# A nanobody on the acidic flank of a cytidine deaminase

The surface this nanobody covers on the cytidine deaminase from Natronorubrum is strongly acidic, with helical turns near the amino terminus lying beside a partly hydrophobic strand. All structures and changes in binding described here come from computation, and none has been measured.

Target sequence: MNETELLEAARDVQSDAHVPYSEYRVGAALETADGEVFVGCNLENANYSNSLHAEEVAVAEAVKNGHRDFARLAVSSGRRDGVTPCGMCRQTLAEFCDDDLLVICDEGEDEDPMEYTLGGLLPNTITEEMLE

Starting nanobody: QVQLAESGGGLVQAGGSLRLSCAASGRNYKIRIMGWFRQAPGKERDFVAGISSATGYTYYADSVKGRFTITRDNYKNTLYLQMDSLKPEDTAVYYCKGLARLLERNLVYPVWGQGTLVTVSS

Modelled complex:
Amino acid sequence: MNETELLEAARDVQSDAHVPYSEYRVGAALETADGEVFVGCNLENANYSNSLHAEEVAVAEAVKNGHRDFARLAVSSGRRDGVTPCGMCRQTLAEFCDDDLLVICDEGEDEDPMEYTLGGLLPNTITEEMLE
Amino acid sequence: QVQLAESGGGLVQAGGSLRLSCAASGRNYKIRIMGWFRQAPGKERDFVAGISSATGYTYYADSVKGRFTITRDNYKNTLYLQMDSLKPEDTAVYYCKGLARLLERNLVYPVWGQGTLVTVSS
């Protein structure tokens, strides 16, 4: 599956999102090391801190199907403002994925996507040394 | 299980028009038809036109922009390619491409149609 197809998979699954409070739909497409692609979308509840993020749902689908090694993640939202995984999602991704996971963020149908590594999105842990 | 079926190809004189159709079917799948590609003899398959599943935004290869029009009927899950001002260079087998999502596992993979031949004589 090429990058355009991976992004389209993420865009398509947004329609399945459960977002009655914000109406902010997010889709994710996660490619395994052996090339299979699993999708997920966000699921809100009234307690936003307990909402499930699209990236986490995609990881859960892949893990449930026996996959533990991942190559690429595509993320897309209904709003084209440079969507990236949030801080909570980045930590969940770090549990299952290496720092070299390629993260492809949708910038809209008429723009090239932004590409990151997971390590690049998780800036080195802010430590007391870095603050001094 | 998953099928994309193209129709509407044929022989046409340069300057003429054709309309291609692509219909999707498959139990237990959600299928999104993404667009059209073509393959001339001895060449690789090249992108022709695409349409976004989310917004309906359309994309065209530079070689067909202004002459070809892609449209989608979501009710029929059918994709169309209106080809006007045809040139001999447009002679190729035209394929539609989509993404099939197996609903049971949310597993996604690309699917191709069988192709329809378009021949443009000079």

Numbering runs sequentially along each chain, with no antibody scheme. The target's helical face presents E5, E8, A9, D12, S15 and D16, the strand runs from E36 to V39, and E61 sits on another helix. The nanobody's CDR1 meets the helical face, CDR2 reaches the target's loop residue E109, and CDR3 spans helix and strand. Each candidate is compared with the parent sequence, the best design up to that point.

## CDR3 between helix and strand

Candidate 1 carries L99I/R101Y/L107V, and the modelled interaction gets much weaker. In the parent sequence, L99 rests on the target's E5, E8 and A9, R101 forms a salt bridge with D16, and L107 lies against E36 and F38. The candidate has no reliable pose, and the loss cannot be assigned to one edit.

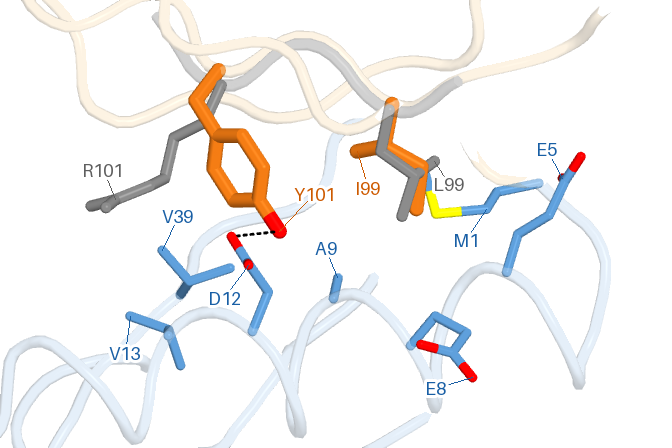
L99I and R101Y near the target's E8, A9, D12 and V39, with old side chains gray, new ones orange and target residues blue. Only one of the repeated predictions is pictured each time, with dashes for its possible hydrogen bonds; the text counts only contacts that most of the models share.

Candidate 2, L107H alone, is expected to hurt badly. Leucine covers the target's F38 and E36, whereas with histidine no convincing complex emerges. A polar, flat ring is probably a poor substitute for an aliphatic side chain on this patch.

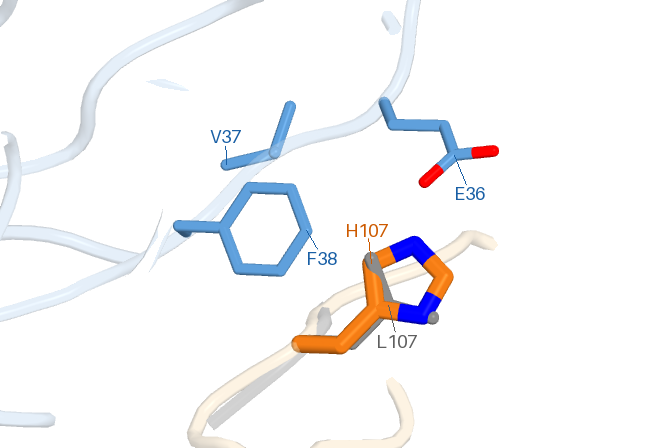
L107H beside the target's E36, V37 and F38.

With R101Y alone, candidate 3, predicted binding falls sharply. The arginine pairs with the target's D16 and leans on V39. Tyrosine cannot supply that charge, which may explain why the nanobody finds no settled position in this background.

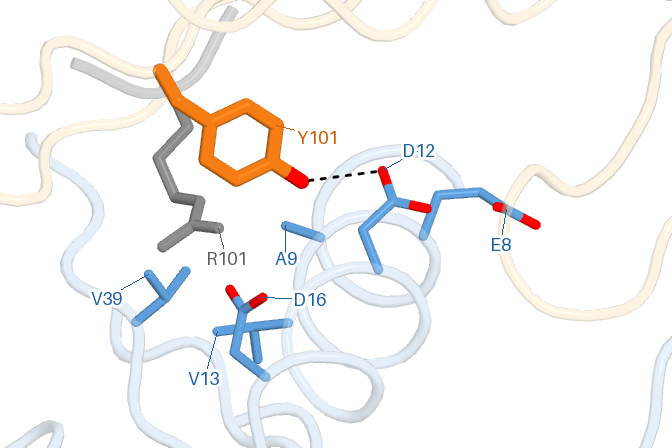
R101Y near the target's D12, V13, D16 and V39.

Candidate 4 makes N106G and gives a far weaker modelled interaction. N106 touches the target's V39 and E61, and its backbone hydrogen-bonds to that of V39. Glycine could in principle keep the backbone bond, but it removes the side chain and adds flexibility, plausibly enough to account for the uncertain pose.

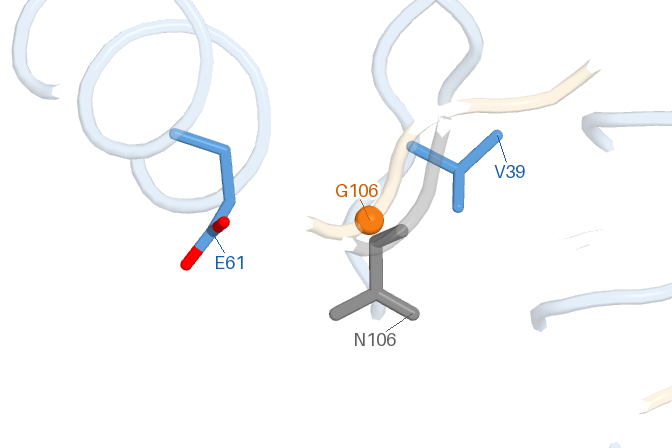
N106G next to the target's V39 and E61.

L99M/R101Y/L107I/Y109W, candidate 5, is also predicted to hurt greatly. It alters the packing on both helix and strand, gives up the salt bridge to D16, and enlarges the nanobody's Y109, which only grazes the target's M1. No dependable pose remains to separate these effects.

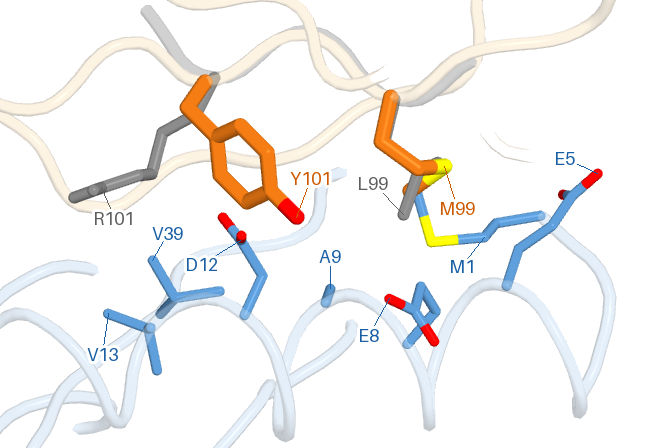
L99M and R101Y laid onto the parent's pose, near the target's E8, A9, D12 and V39.

In candidate 6, E104D, the modelled interaction gets weaker. Neither glutamate nor aspartate makes a lasting contact with the target, so the contacts offer no explanation. The starting nanobody remains the parent sequence.

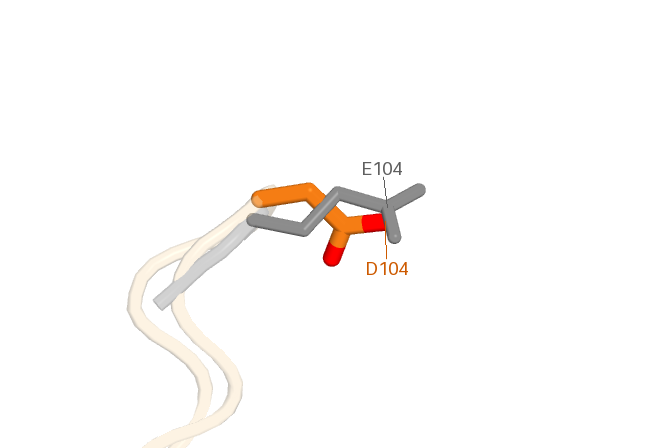
E104D, with no target residue close enough to be drawn.

## The helical face around D12

Candidate 7 combines M34H/L99I/R101Y/P110A, and the modelled interaction gets stronger. H34 keeps methionine's contact with the target's E8 but leaves E5, while I99 shifts from E5 toward D12, still covering E8 and A9. Y101 hydrogen-bonds to D12 and lies against both it and V39. A110 settles on M1 and E5, which proline scarcely reached.

Elsewhere, the nanobody's R32 takes over the salt bridge to D16 and bonds to the backbone of D12, and S53 gains a hydrogen bond to D12. Hydrogen bonds from K30 to S15, S52 to E109 and the S53 backbone to E8 disappear. Since R101Y alone hurts in the model, tyrosine seems to need this rearranged setting. All four edits enter the parent sequence.

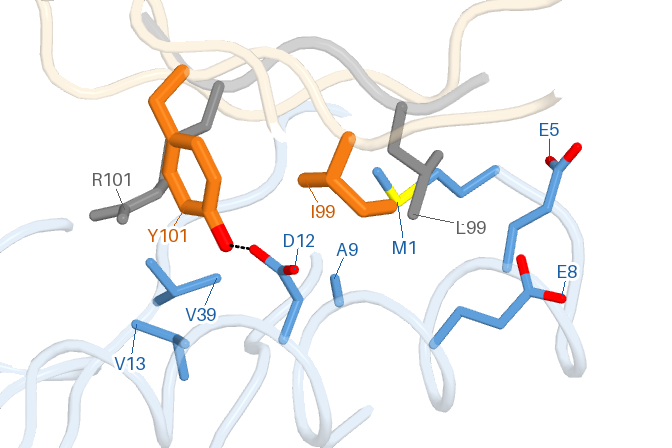
L99I and R101Y among the target's E8, A9, D12, V13 and V39.

Candidate 8, T55S/Y101R/A110D, is expected to hurt considerably. T55 has no stable contact to lose, but restoring arginine removes the ring from D12 and V39, and D110 brings a negative charge toward the target's E5. Either could underlie the loss of a clear pose.

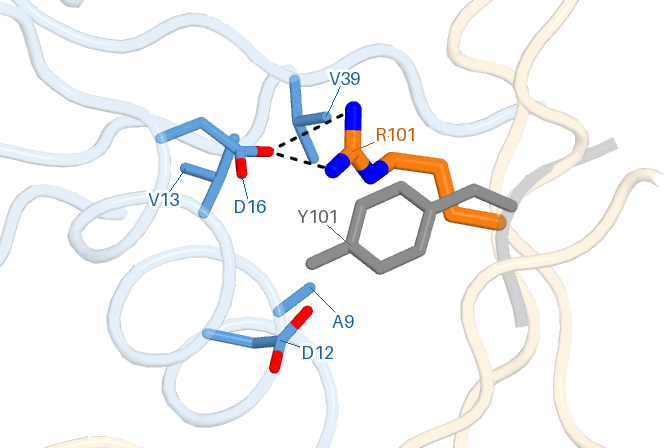
Y101R near the target's D12, V13, D16 and V39.

## The strand and the residues around it

L107V on its own, candidate 9, is expected to help. Valine touches the same target residues as leucine, E36 and F38, so the contacts do not show why. Its branching close to the backbone may suit the extended stretch where the nanobody's V108 pairs with the target's V37.

The edit joins the parent sequence, which now differs from candidate 1 only by M34H/P110A. One or both of those edits therefore make the other three workable in the model.

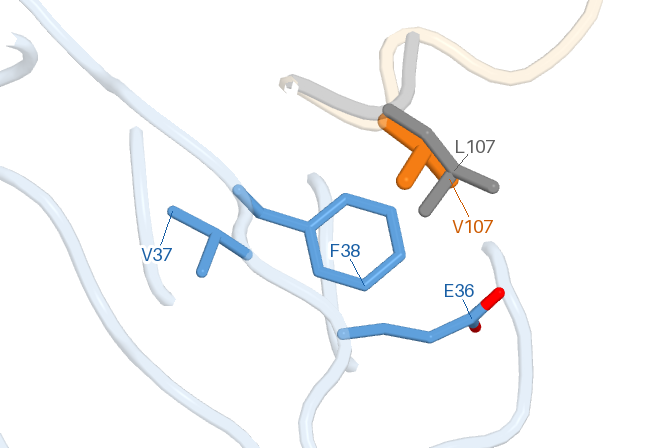
L107V against the target's E36, V37 and F38.

For candidate 10, N106Y/V107Q/Y109K/A110E, the modelled interaction gets far weaker. N106 by now hydrogen-bonds to the target's E61, and tyrosine is much bulkier. Glutamine puts a polar group on F38, lysine replaces a ring that hardly meets M1, and glutamate approaches E5. The pose is unresolved, leaving several possible causes.

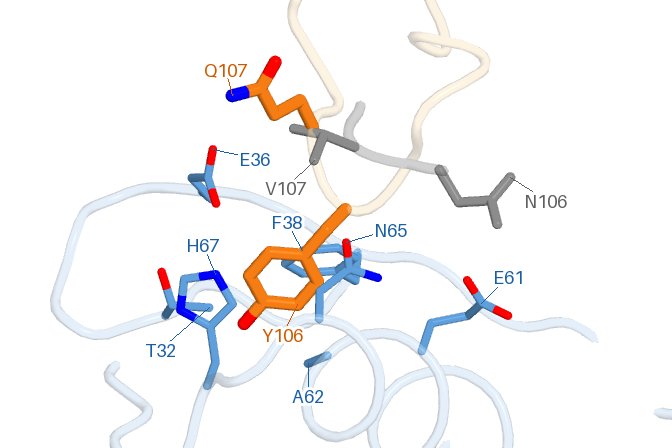
N106Y and V107Q laid onto the parent's pose, near the target's E36, F38, E61 and N65.

Candidate 11 brings N28G/L102D/Y109F, and predicted binding strengthens. Positions 28 and 102 make no persistent target contact before or after, and F109 only brushes M1, as tyrosine did. The nanobody's N106 gains a hydrogen bond to N65, while A110 loses touch with M1. The benefit may come indirectly through loop shape, and no single edit can claim it. All three pass into the parent sequence.

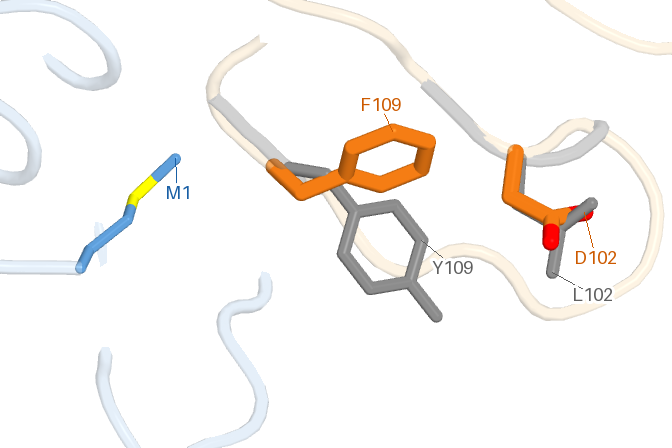
Y109F and L102D, with the target's M1.

## Across the three loops

S52Y/Y101F/N106K/V108A, candidate 12, greatly weakens the modelled interaction. Phenylalanine lacks the hydroxyl with which Y101 bonds to the target's D12 and the backbone of V13. Lysine replaces the amide that engages E61 and N65, alanine offers less to pack on V39, and tyrosine adds bulk where S52 just skims R80. With no trustworthy pose, their shares are unknown.

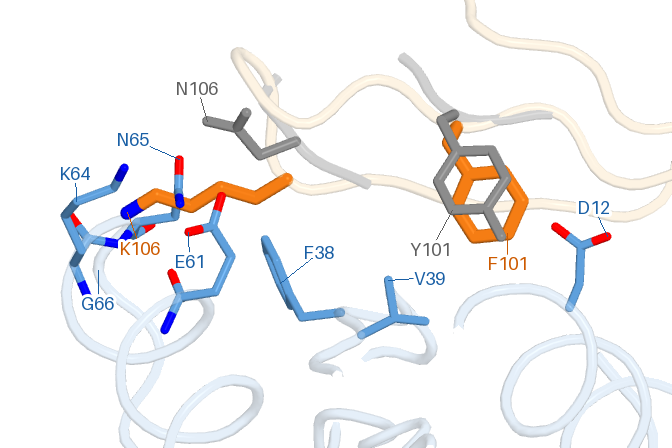
Y101F and N106K laid onto the parent's pose, near the target's D12, V39, E61 and N65.

Candidate 13 has Y59L/Y101F/R105K and is expected to hurt severely. The edits look conservative, but they remove the ring lying on the target's E109, delete the hydroxyl at 101, and shorten the side chain that forms a salt bridge with E36. The complex is again poorly defined. Y101F is a suspect shared with candidate 12, though it is never tested alone.

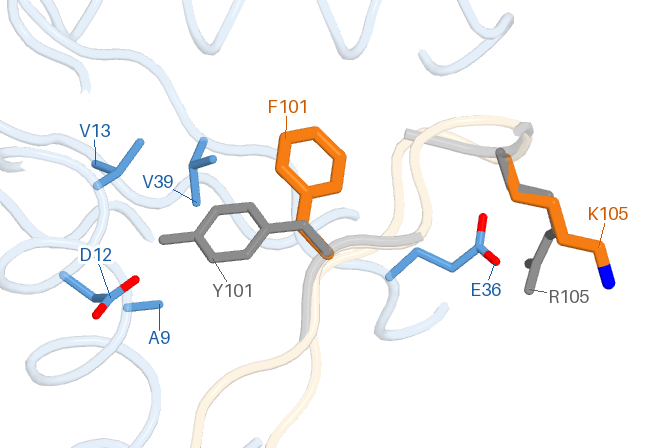
Y101F and R105K laid onto the parent's pose, near the target's D12, V13, E36 and V39.

With K30Y/S53T/Y59G/V108T in candidate 14, the modelled interaction is much weaker. Tyrosine cannot keep K30's salt bridge to the target's D16, and glycine has no side chain to cover E109. Threonine may crowd the hydrogen bonds from S53 to D12 and S15, and at 108 it makes the contact with V39 more polar. No firm pose is available to test these readings.

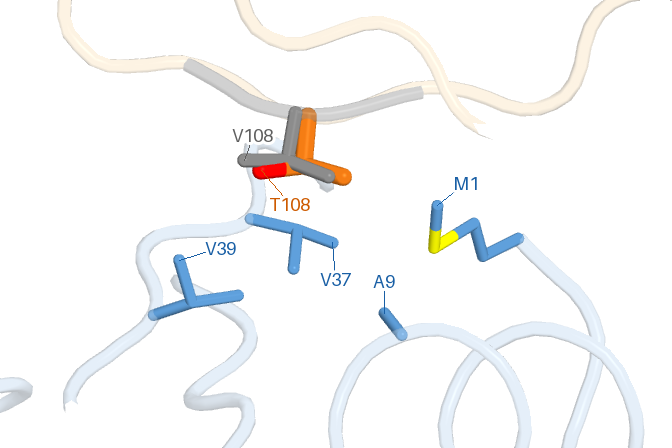
V108T laid onto the parent's pose, near the target's A9, V37 and V39.

## CDR1 and its neighbours on the helix

Candidate 15, H34N/Y57D/Y101N, gives a weaker modelled interaction. N34 trades packing on the target's E8 for a hydrogen bond to D12, and position 57 stays out of steady contact. N101 keeps none of tyrosine's contacts with D12, V13 and V39, probably because it is too short. Y59 picks up R80 and V108 picks up V37, while N106 loses its bond to N65. The missing ring is a likely cost, although the edits are not separated.

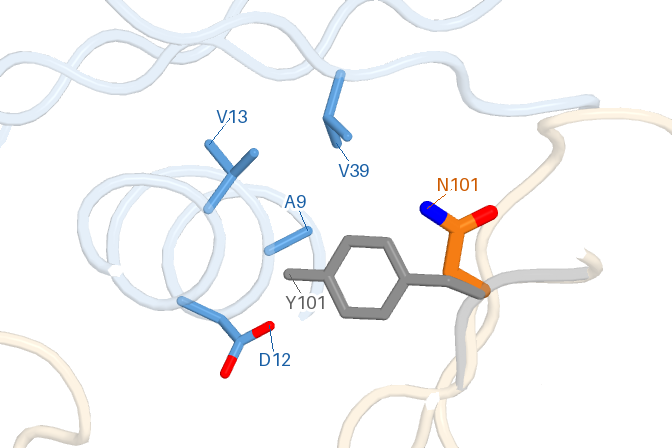
Y101N near the target's A9, D12, V13 and V39.

R32Y, candidate 16, is predicted to hurt a great deal. Arginine forms salt bridges with the target's D12 and D16, bonds to the D12 backbone and rests against S15. Tyrosine still touches D12 and hydrogen-bonds to D16, but carries no charge. H34 gains bonds to E8 and D12, yet the backbones of S53 and A54 let go of S15, and I99 leaves D12. Neutral hydrogen bonds apparently cannot replace a positive charge between these aspartates.

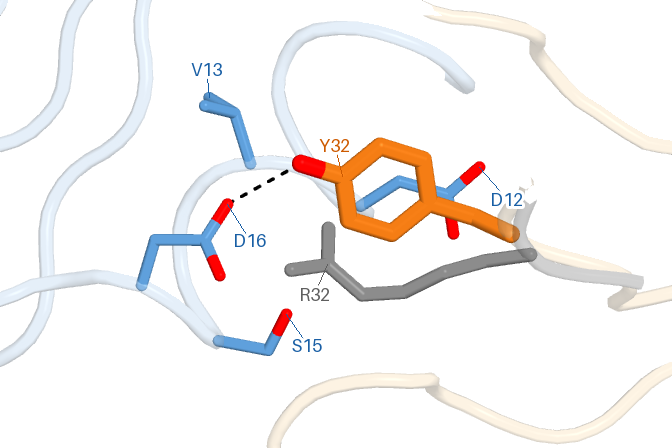
R32Y beside the target's D12, V13, S15 and D16.

## What this surface asks of a binder

Candidate 11 is the best design overall, carrying N28G/M34H/L99I/R101Y/L102D/L107V/Y109F/P110A. Its modelled interaction is far stronger than that of the starting nanobody, and its interface is predicted with confidence.

Final nanobody: QVQLAESGGGLVQAGGSLRLSCAASGRGYKIRIHGWFRQAPGKERDFVAGISSATGYTYYADSVKGRFTITRDNYKNTLYLQMDSLKPEDTAVYYCKGIAYDLERNVVFAVWGQGTLVTVSS

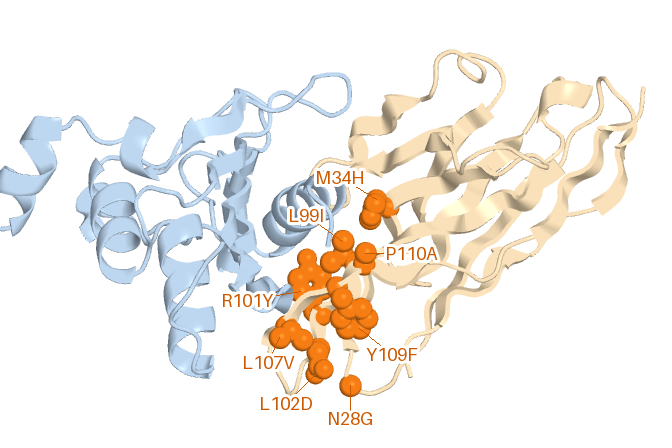
The whole final complex, with the target pale blue, the nanobody pale orange and side chains that differ from the start as orange spheres.

The predictions favor positive charge placed directly against the target's carboxylates. The clearest case is the nanobody's R32 between D12 and D16, accompanied by K30 at D16, K97 at E5 and E8, and R105 at E36. Around D12 they favor a small hydrogen-bonding S53, an aliphatic I99, and a tyrosine at 101 that also reaches V13 and V39, provided it comes with partners such as H34 and A110.

Along the strand, the modelled preference is for compact hydrophobic side chains, with V107 on the target's F38 and V108 on V39, its backbone paired with V37. Asparagine at 106 suits E61 and N65. The predictions argue against tyrosine at 32, glycine at 106 and histidine at 107, and, less certainly because other edits came with them, against removing the hydroxyl or ring at 101 or placing an acid at 110 beside the target's E5.